Interviewer: The target is ketohydroxyglutarate aldolase from Nesterenkonia, possibly one domain of it, and the binder is a nanobody. Which surface does it cover? Both chains are numbered sequentially as shown.
Target: MTEQEWVVTVADVYLTHLDDVIADLESVGFRPSGVLRSLGQVTGCTSAAHASADSVRGALASVTGVTAVDAVHRYRAAPPDADIQ
Starting nanobody: QVQLQESGGGLVQAGGSLRLSCAASGRTISTYDVGWFRQAPGKEREFVATVLARTGVVVYADFVKGRFTLSRDNAKNMVYLQMNSLKPEDTAVYYCGAIERGKNIYNEEYYDYWGQGTQVTVSS

Structure prediction before any mutation:
Amino acid sequence: MTEQEWVVTVADVYLTHLDDVIADLESVGFRPSGVLRSLGQVTGCTSAAHASADSVRGALASVTGVTAVDAVHRYRAAPPDADIQ
Amino acid sequence: QVQLQESGGGLVQAGGSLRLSCAASGRTISTYDVGWFRQAPGKEREFVATVLARTGVVVYADFVKGRFTLSRDNAKNMVYLQMNSLKPEDTAVYYCGAIERGKNIYNEEYYDYWGQGTQVTVSS
Repeated sequence: MTEQEWVVTVADVYLTHLDDVIADLESVGFRPSGVLRSLGQVTGCTSAAHASADSVRGALASVTGVTAVDAVHRYRAAPPDADIQ
Repeated sequence: QVQLQESGGGLVQAGGSLRLSCAASGRTISTYDVGWFRQAPGKEREFVATVLARTGVVVYADFVKGRFTLSRDNAKNMVYLQMNSLKPEDTAVYYCGAIERGKNIYNEEYYDYWGQGTQVTVSS
């Protein structure tokens, strides 16, 4: 089983409805792990079992209030051959 | 407390179109996301599409590829699946399901309510 971590950015006008946005993210398979309210960001992961990474990003991005979906690559700043393909 | 009934299935030639309907009733239906799964003989039930109740956003399975359109009419408590460019591999029983908001829509086990299904048969 492979999990992909994401940082999801939420538009400022939706921050008063962040719980609603998070519930919609959860509906598309997102499992939140942290909320950075000052940045309007939610961190979490998805499973790759039902769709490609591009399809998963598209589903997250389609949630109303979401302005960005960025994949987390744990080794981007360190030796790159672990997860960079 | 939620009841779902599908209609609109039938026999159609490849390349044809069908519109499936799901009539939803119940006190709390407005808090549920409603969608469609399908099950072909000898296969597991698979996700087709779900519309999120809060915003009307629709999420489709990859195999749909723009051929199906899911819509929701809140005034009538109806959900519609317009299926175009049908292929023999779309032959299946189509089930309407209702799931609580926030639950993973891809996982059939989280759907609390199901209709009885409607058969779609696409001949070559």

Designer: It covers a patch built mostly from helices, with loops at its edges. One side is acidic, with the target's D20, D24 and E26. Next to it lie S27 and V28, then A59 and S62 on another helix. The loop residues H50 and A51 border one end, V63 and T64 the other. The nanobody reaches this patch with its second and third CDR loops, CDR2 and CDR3. All binding discussed here comes from a structure prediction model; no assay has measured it.

Interviewer: Start with V59→I. What is V59 doing?

Designer: V59 is in CDR2 and only grazes the target's V28. The substitution is predicted to boost binding, so I59 joins the parent. The isoleucine now rests against both V28 and A59 of the target. Its extra carbon probably lets it cover more of this greasy spot.

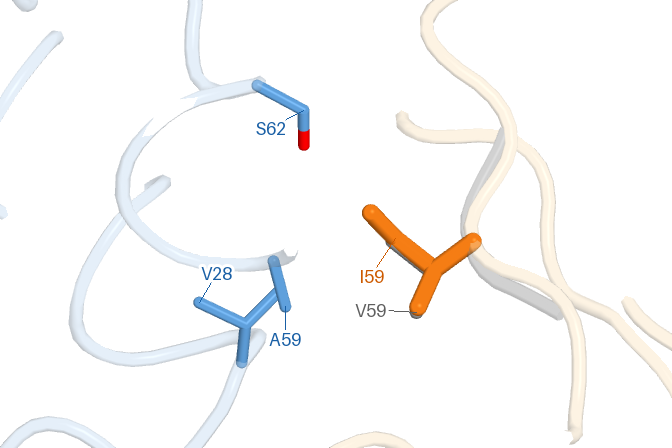
V59→I in close-up, with the old side chain gray, the new one orange, and the target's V28, A59 and S62 blue. Here and below, any dashes link polar atoms that lie close in one sampled model; the discussion ignores those that don't recur across predictions.

Interviewer: Next, T55→D/G102→T. What do those two positions contribute in the parent?

Designer: T55, in CDR2, lies against the target's T64. G102, in CDR3, uses its backbone to hydrogen-bond S27. The calculation strongly disfavors the pair, and the parent stays unchanged. The model settles on no reliable placement for this variant, so there are no new contacts to read. A likely factor is that D55 adds negative charge near the target's D24, but the two substitutions can't be separated.

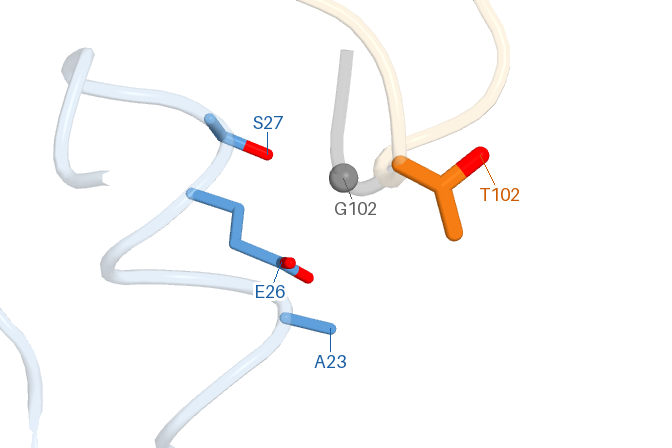
G102→T, laid onto the earlier design's pose, near the target's A23, E26 and S27.

Interviewer: Y106→P replaces an aromatic residue with proline. What does the tyrosine touch?

Designer: Y106 sits in CDR3 and lies against the target's V28. Without it, the variant is expected to be a far weaker binder, and the parent keeps Y106. Again the model gives no dependable pose. The probable reason is the loss of the aromatic ring, since proline offers much less surface to cover V28.

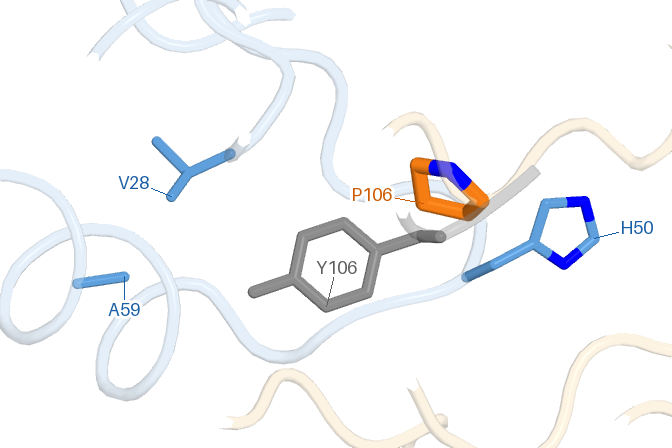
Y106→P beside the target's V28, H50 and A59.

Interviewer: T55→N/K103→T returns to position 55. What is there to lose?

Designer: T55 has its contact with the target's T64, while K103, in CDR3, just grazes E26 and S27. This variant is predicted to diminish binding by a wide margin, so neither substitution is kept. That is surprising at first sight, because N55 still touches T64 and gains hydrogen bonds to both D24 and T64. T103 grazes the same residues as the lysine did. Elsewhere, the binder's R54 loses its hydrogen bond to the backbone of T64. That may be part of the cost, but the contacts don't fully explain so large a drop.

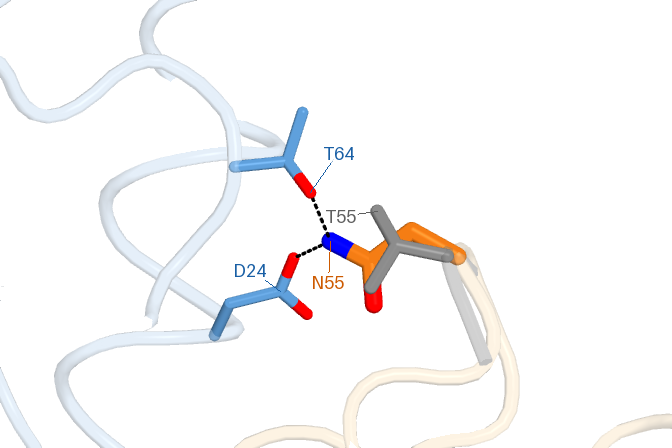
T55→N facing the target's D24 and T64.

Interviewer: What about L52→T, a smaller and more polar side chain?

Designer: L52 is a CDR2 residue whose side chain lies along the target's D24. Here too the calculation comes down heavily against the change, and L52 stays. No trustworthy pose emerges for the variant. Threonine has less greasy surface than leucine, which probably weakens the packing at this point, and this time no second substitution confuses the picture.

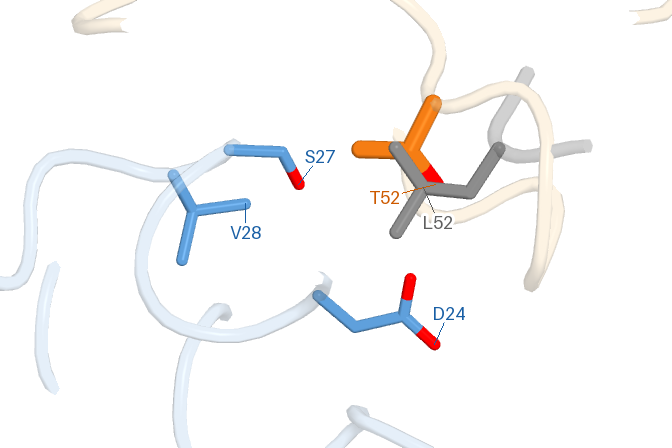
L52→T near the target's D24, S27 and V28.

Interviewer: Now G56→D/Y106→W. What do G56 and Y106 do in the parent?

Designer: G56, in CDR2, has no steady contact with the target, and Y106 still covers V28. The pair is favored by the calculation, and both D56 and W106 enter the parent. D56 makes no steady contact either. W106 spreads over the target's H50, A51, S55, V56 and A59, and its side chain hydrogen-bonds the backbone of V28. Nearby, I105 now reaches V28, and N107 touches and hydrogen-bonds H50. Two hydrogen bonds disappear, D33 to S27 and R54 to the backbone of T64. The larger aromatic surface of tryptophan is the likelier source of the gain, though D56 was never tested alone.

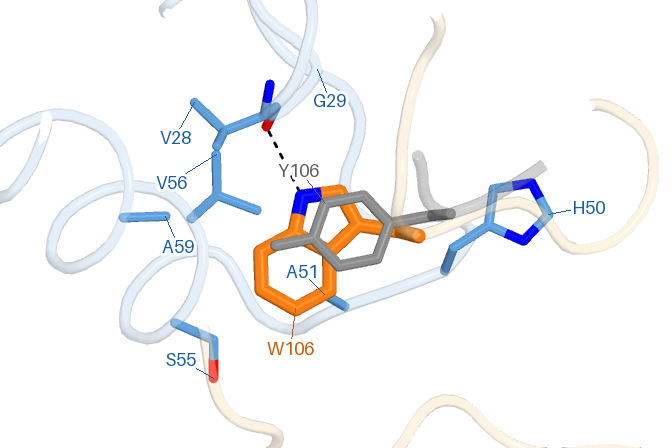
Y106→W among the target's V28, G29, H50, A51, S55, V56 and A59.

Interviewer: V57→N swaps a greasy residue for a polar one. Where does V57 sit?

Designer: It is in CDR2, against the target's S62. The variant is expected to be a weaker binder, so V57 remains. Yet N57 hydrogen-bonds both the side chain and the backbone of S62, and the binder's D33 regains its bond to S27. On the other side of the ledger, N107 loses its hydrogen bond to H50. My inference is that the new polar contacts don't repay what is lost when valine's greasy surface goes.

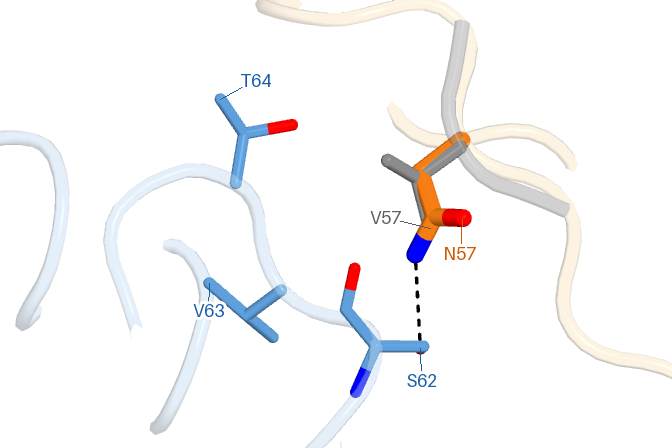
V57→N by the target's S62, V63 and T64.

Interviewer: D33→N/G102→K puts a lysine where there was no side chain. What is the starting point?

Designer: D33, in CDR1, grazes the target's S27, and G102 bonds the same serine through its backbone. Binding is predicted to improve, and N33 and K102 are carried forward. N33 now hydrogen-bonds S27. K102 keeps the backbone bond to S27 and lays its side chain over A23 and E26, while R54 recovers its bond to the backbone of T64. A positive lysine beside the negative E26 is a sensible explanation, but N33 may share the credit.

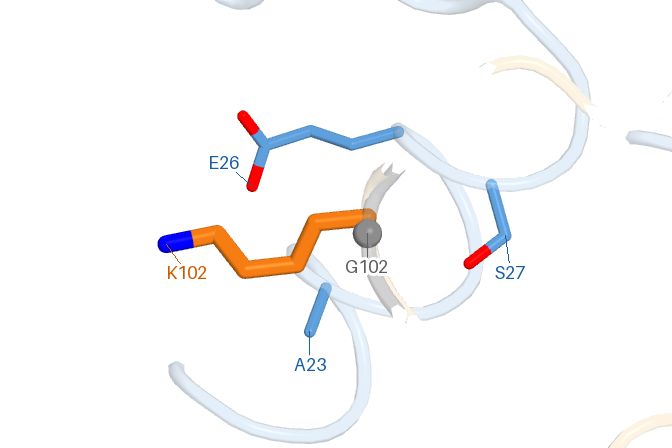
G102→K with the target's A23, E26 and S27.

Interviewer: T55→L/N107→D is next. What do the two residues hold in this parent?

Designer: T55 both touches and hydrogen-bonds the target's T64, and N107, in CDR3, does the same with H50. The calculation sees practically no difference, and the parent stands. L55 still rests on T64 and D107 on H50, but both hydrogen bonds are gone. Perhaps the contacts that remain are enough to make up for them.

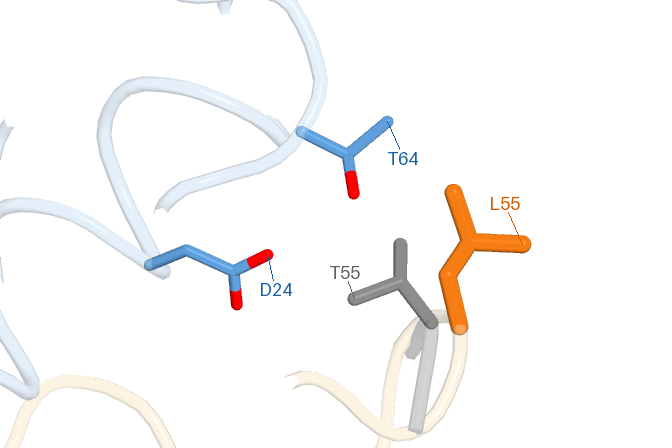
T55→L near the target's D24 and T64.

Interviewer: And R54→G/I59→F, which removes one side chain and enlarges another?

Designer: R54, in CDR2, is busy. It lies against the target's D20 and D24, forms a salt bridge with D24 and hydrogen-bonds the backbone of T64. I59 covers V28 and A59. The variant is predicted to bind far more weakly, and both parent residues stay. G54 has no steady contact, whereas F59 keeps V28 and A59 and adds S62. The lost positive charge facing two aspartates is the probable main cost, though the phenylalanine can't be cleared.

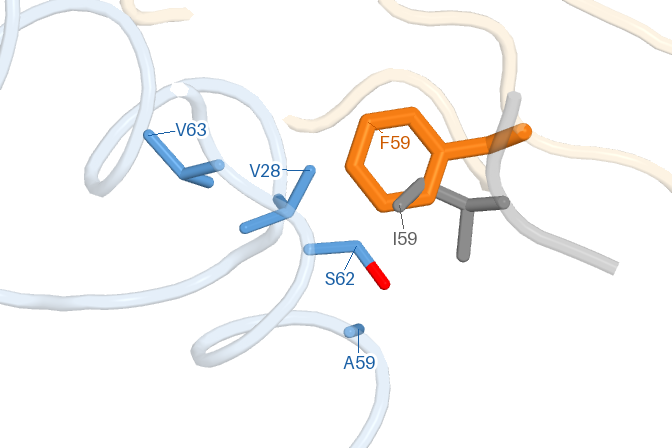
I59→F against the target's V28, A59, S62 and V63.

Interviewer: K102→G/W106→F changes two residues the parent picked up along the way. What do they touch?

Designer: K102 covers the target's A23 and E26, and W106 spans H50 through A59 with its bond to the backbone of V28. Replacing both is disfavored by the calculation, so they stay. G102 keeps only the backbone bond to S27. F106 reaches just V28, and N107 loses H50 altogether. Phenylalanine is aromatic but smaller, and it can't form tryptophan's hydrogen bond, which may explain part of the drop; the missing lysine may explain the rest.

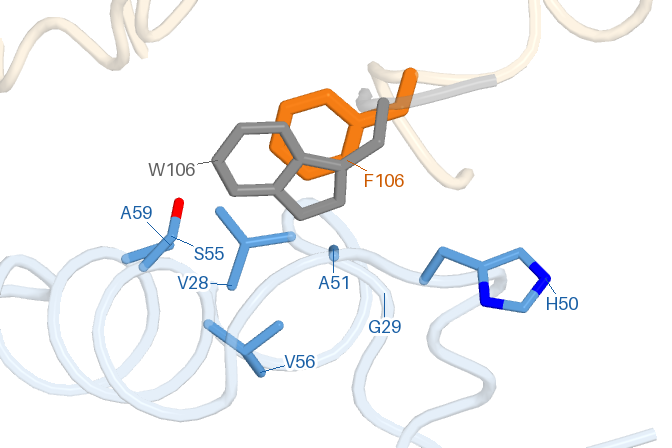
W106→F with the target's V28, G29, H50, A51, S55, V56 and A59.

Interviewer: K103→V/N107→E: what is at stake there?

Designer: K103 makes only slight contact with the target's E26 and S27, while N107 touches and hydrogen-bonds H50. The pair is expected to be a weaker binder, and the parent is unchanged. V103 grazes the same two residues. E107 just brushes A49 and H50, and W106 loses its contacts with S55 and V56. The longer glutamate may fit less well beside H50, but losing the charge of K103 near E26 could also matter.

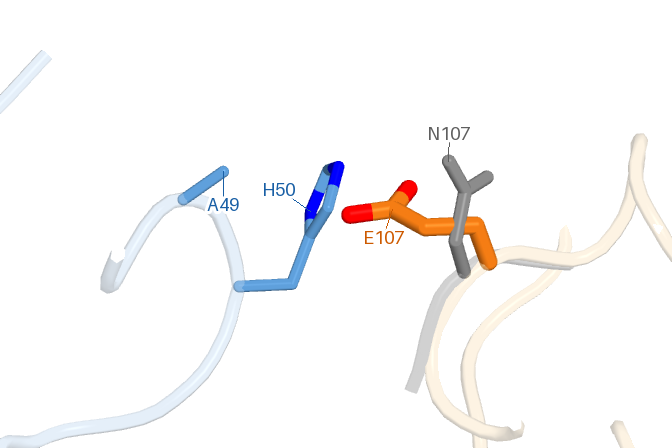
N107→E near the target's A49 and H50.

Interviewer: I59→V restores the original residue, but in a changed parent. Does it matter now?

Designer: I59 rests on the target's V28 and A59. Going back to valine leaves predicted binding about level, so I59 is kept. V59 touches only A59. Possibly W106, which also covers A59, makes the extra carbon of isoleucine less important than before.

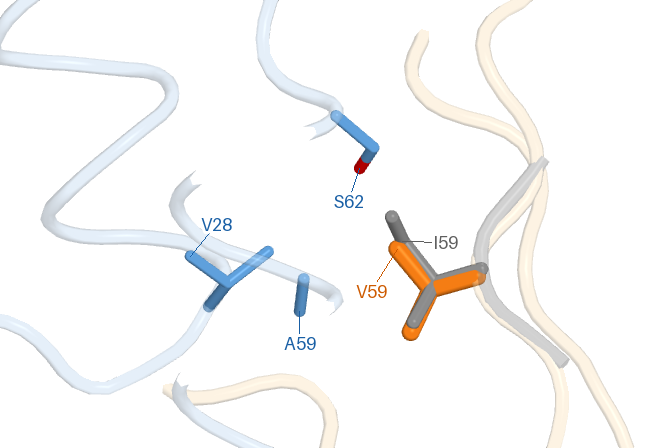
I59→V beside the target's V28, A59 and S62.

Interviewer: T55→A/R101→F removes another arginine. What does R101 do?

Designer: R101, in CDR3, forms salt bridges with the target's D20 and D24 and hydrogen-bonds the backbone of D20. T55 has its contact and hydrogen bond with T64. Together the substitutions are predicted to diminish binding, and neither is adopted. F101 only grazes S27, and A55 keeps a hydrogen bond to T64 through its backbone. L52 also loses D24, and R54 its bond to T64. An uncharged ring can't replace arginine's pairing with two aspartates, which is the likeliest reason, with some doubt left by A55.

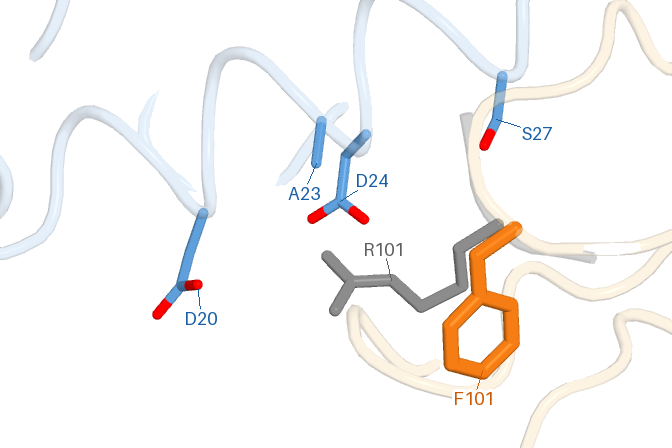
R101→F near the target's D20, A23, D24 and S27.

Interviewer: R54→K keeps the positive charge. Is that enough?

Designer: The arginine has its salt bridge with the target's D24, its contact with D20 and its bond to the backbone of T64. With lysine, predicted binding barely moves, and the parent keeps R54. K54 forms a salt bridge with D20 instead. Retaining a positive charge among these acids seems to be what counts.

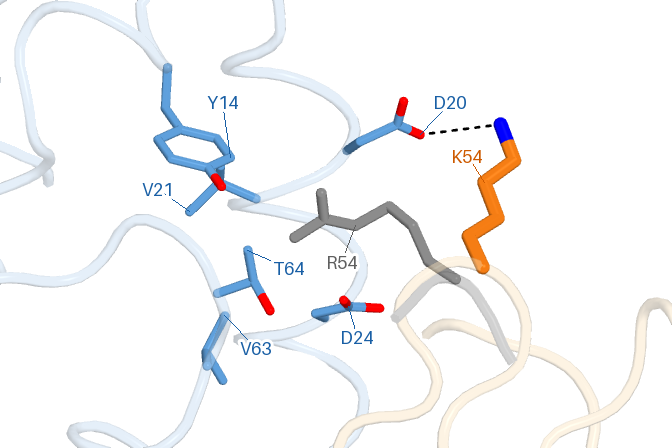
R54→K among the target's Y14, D20, V21, D24, V63 and T64.

Interviewer: Then R54→N/K103→H, where position 54 is polar but uncharged?

Designer: The same R54 contacts are at stake, along with K103's slight touch on the target's E26 and S27. This variant is expected to be a weaker binder, and the parent holds. N54 makes no steady contact, H103 grazes what the lysine did, and D62 gains a hydrogen bond to S52. The missing charge at 54 is the simplest explanation, though H103 came with it.

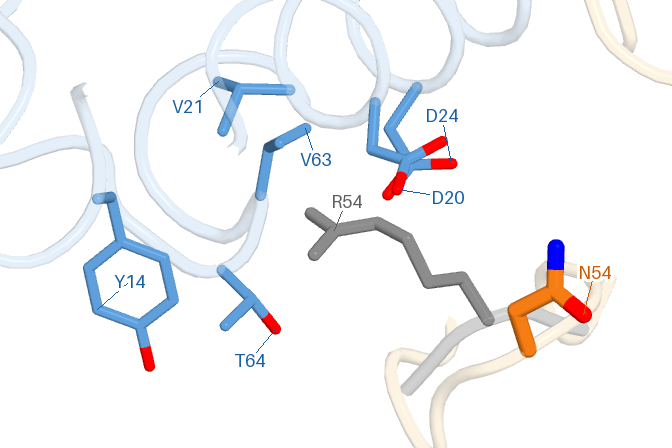
R54→N among the target's Y14, D20, V21, D24, V63 and T64.

Interviewer: So which design is the best overall?

Designer: The parent that carries D33→N, G56→D, V59→I, G102→K and Y106→W. It is predicted to bind far better than the starting nanobody.
Best design: QVQLQESGGGLVQAGGSLRLSCAASGRTISTYNVGWFRQAPGKEREFVATVLARTDVVIYADFVKGRFTLSRDNAKNMVYLQMNSLKPEDTAVYYCGAIERKKNIWNEEYYDYWGQGTQVTVSS

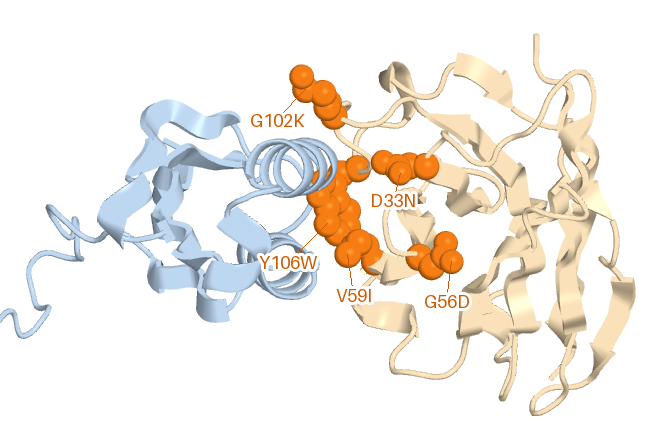
The whole final complex, target pale blue and binder pale orange, with the side chains that differ from the start as orange spheres.

Interviewer: What does this target want from a binder?

Designer: The predictions favor positive charge over the acidic side. Position 54 should be arginine or lysine, and R101 is best left to pair with D20 and D24. A lysine at 102, near E26, looks helpful, though it was only ever tested alongside other changes. The same caution applies to keeping K103.

Beside the acids, the surface wants greasy and aromatic cover. L52 and V57 should stay, since a polar replacement of either is predicted to cost binding even when tested alone. Position 59 accepts isoleucine or valine. Position 106 wants a large aromatic, with tryptophan the apparent first choice and proline the one to avoid.

At the edges, threonine at 55 is the safe choice by T64. Leucine passes in a pair, while the pairs containing aspartate, asparagine or alanine all fare worse. Asparagine at 107 suits H50; aspartate is tolerated in a pair, but glutamate is doubtful. Above all, an added hydrogen bond is no guarantee: N55 and N57 both gain them, and both variants are predicted to bind less well.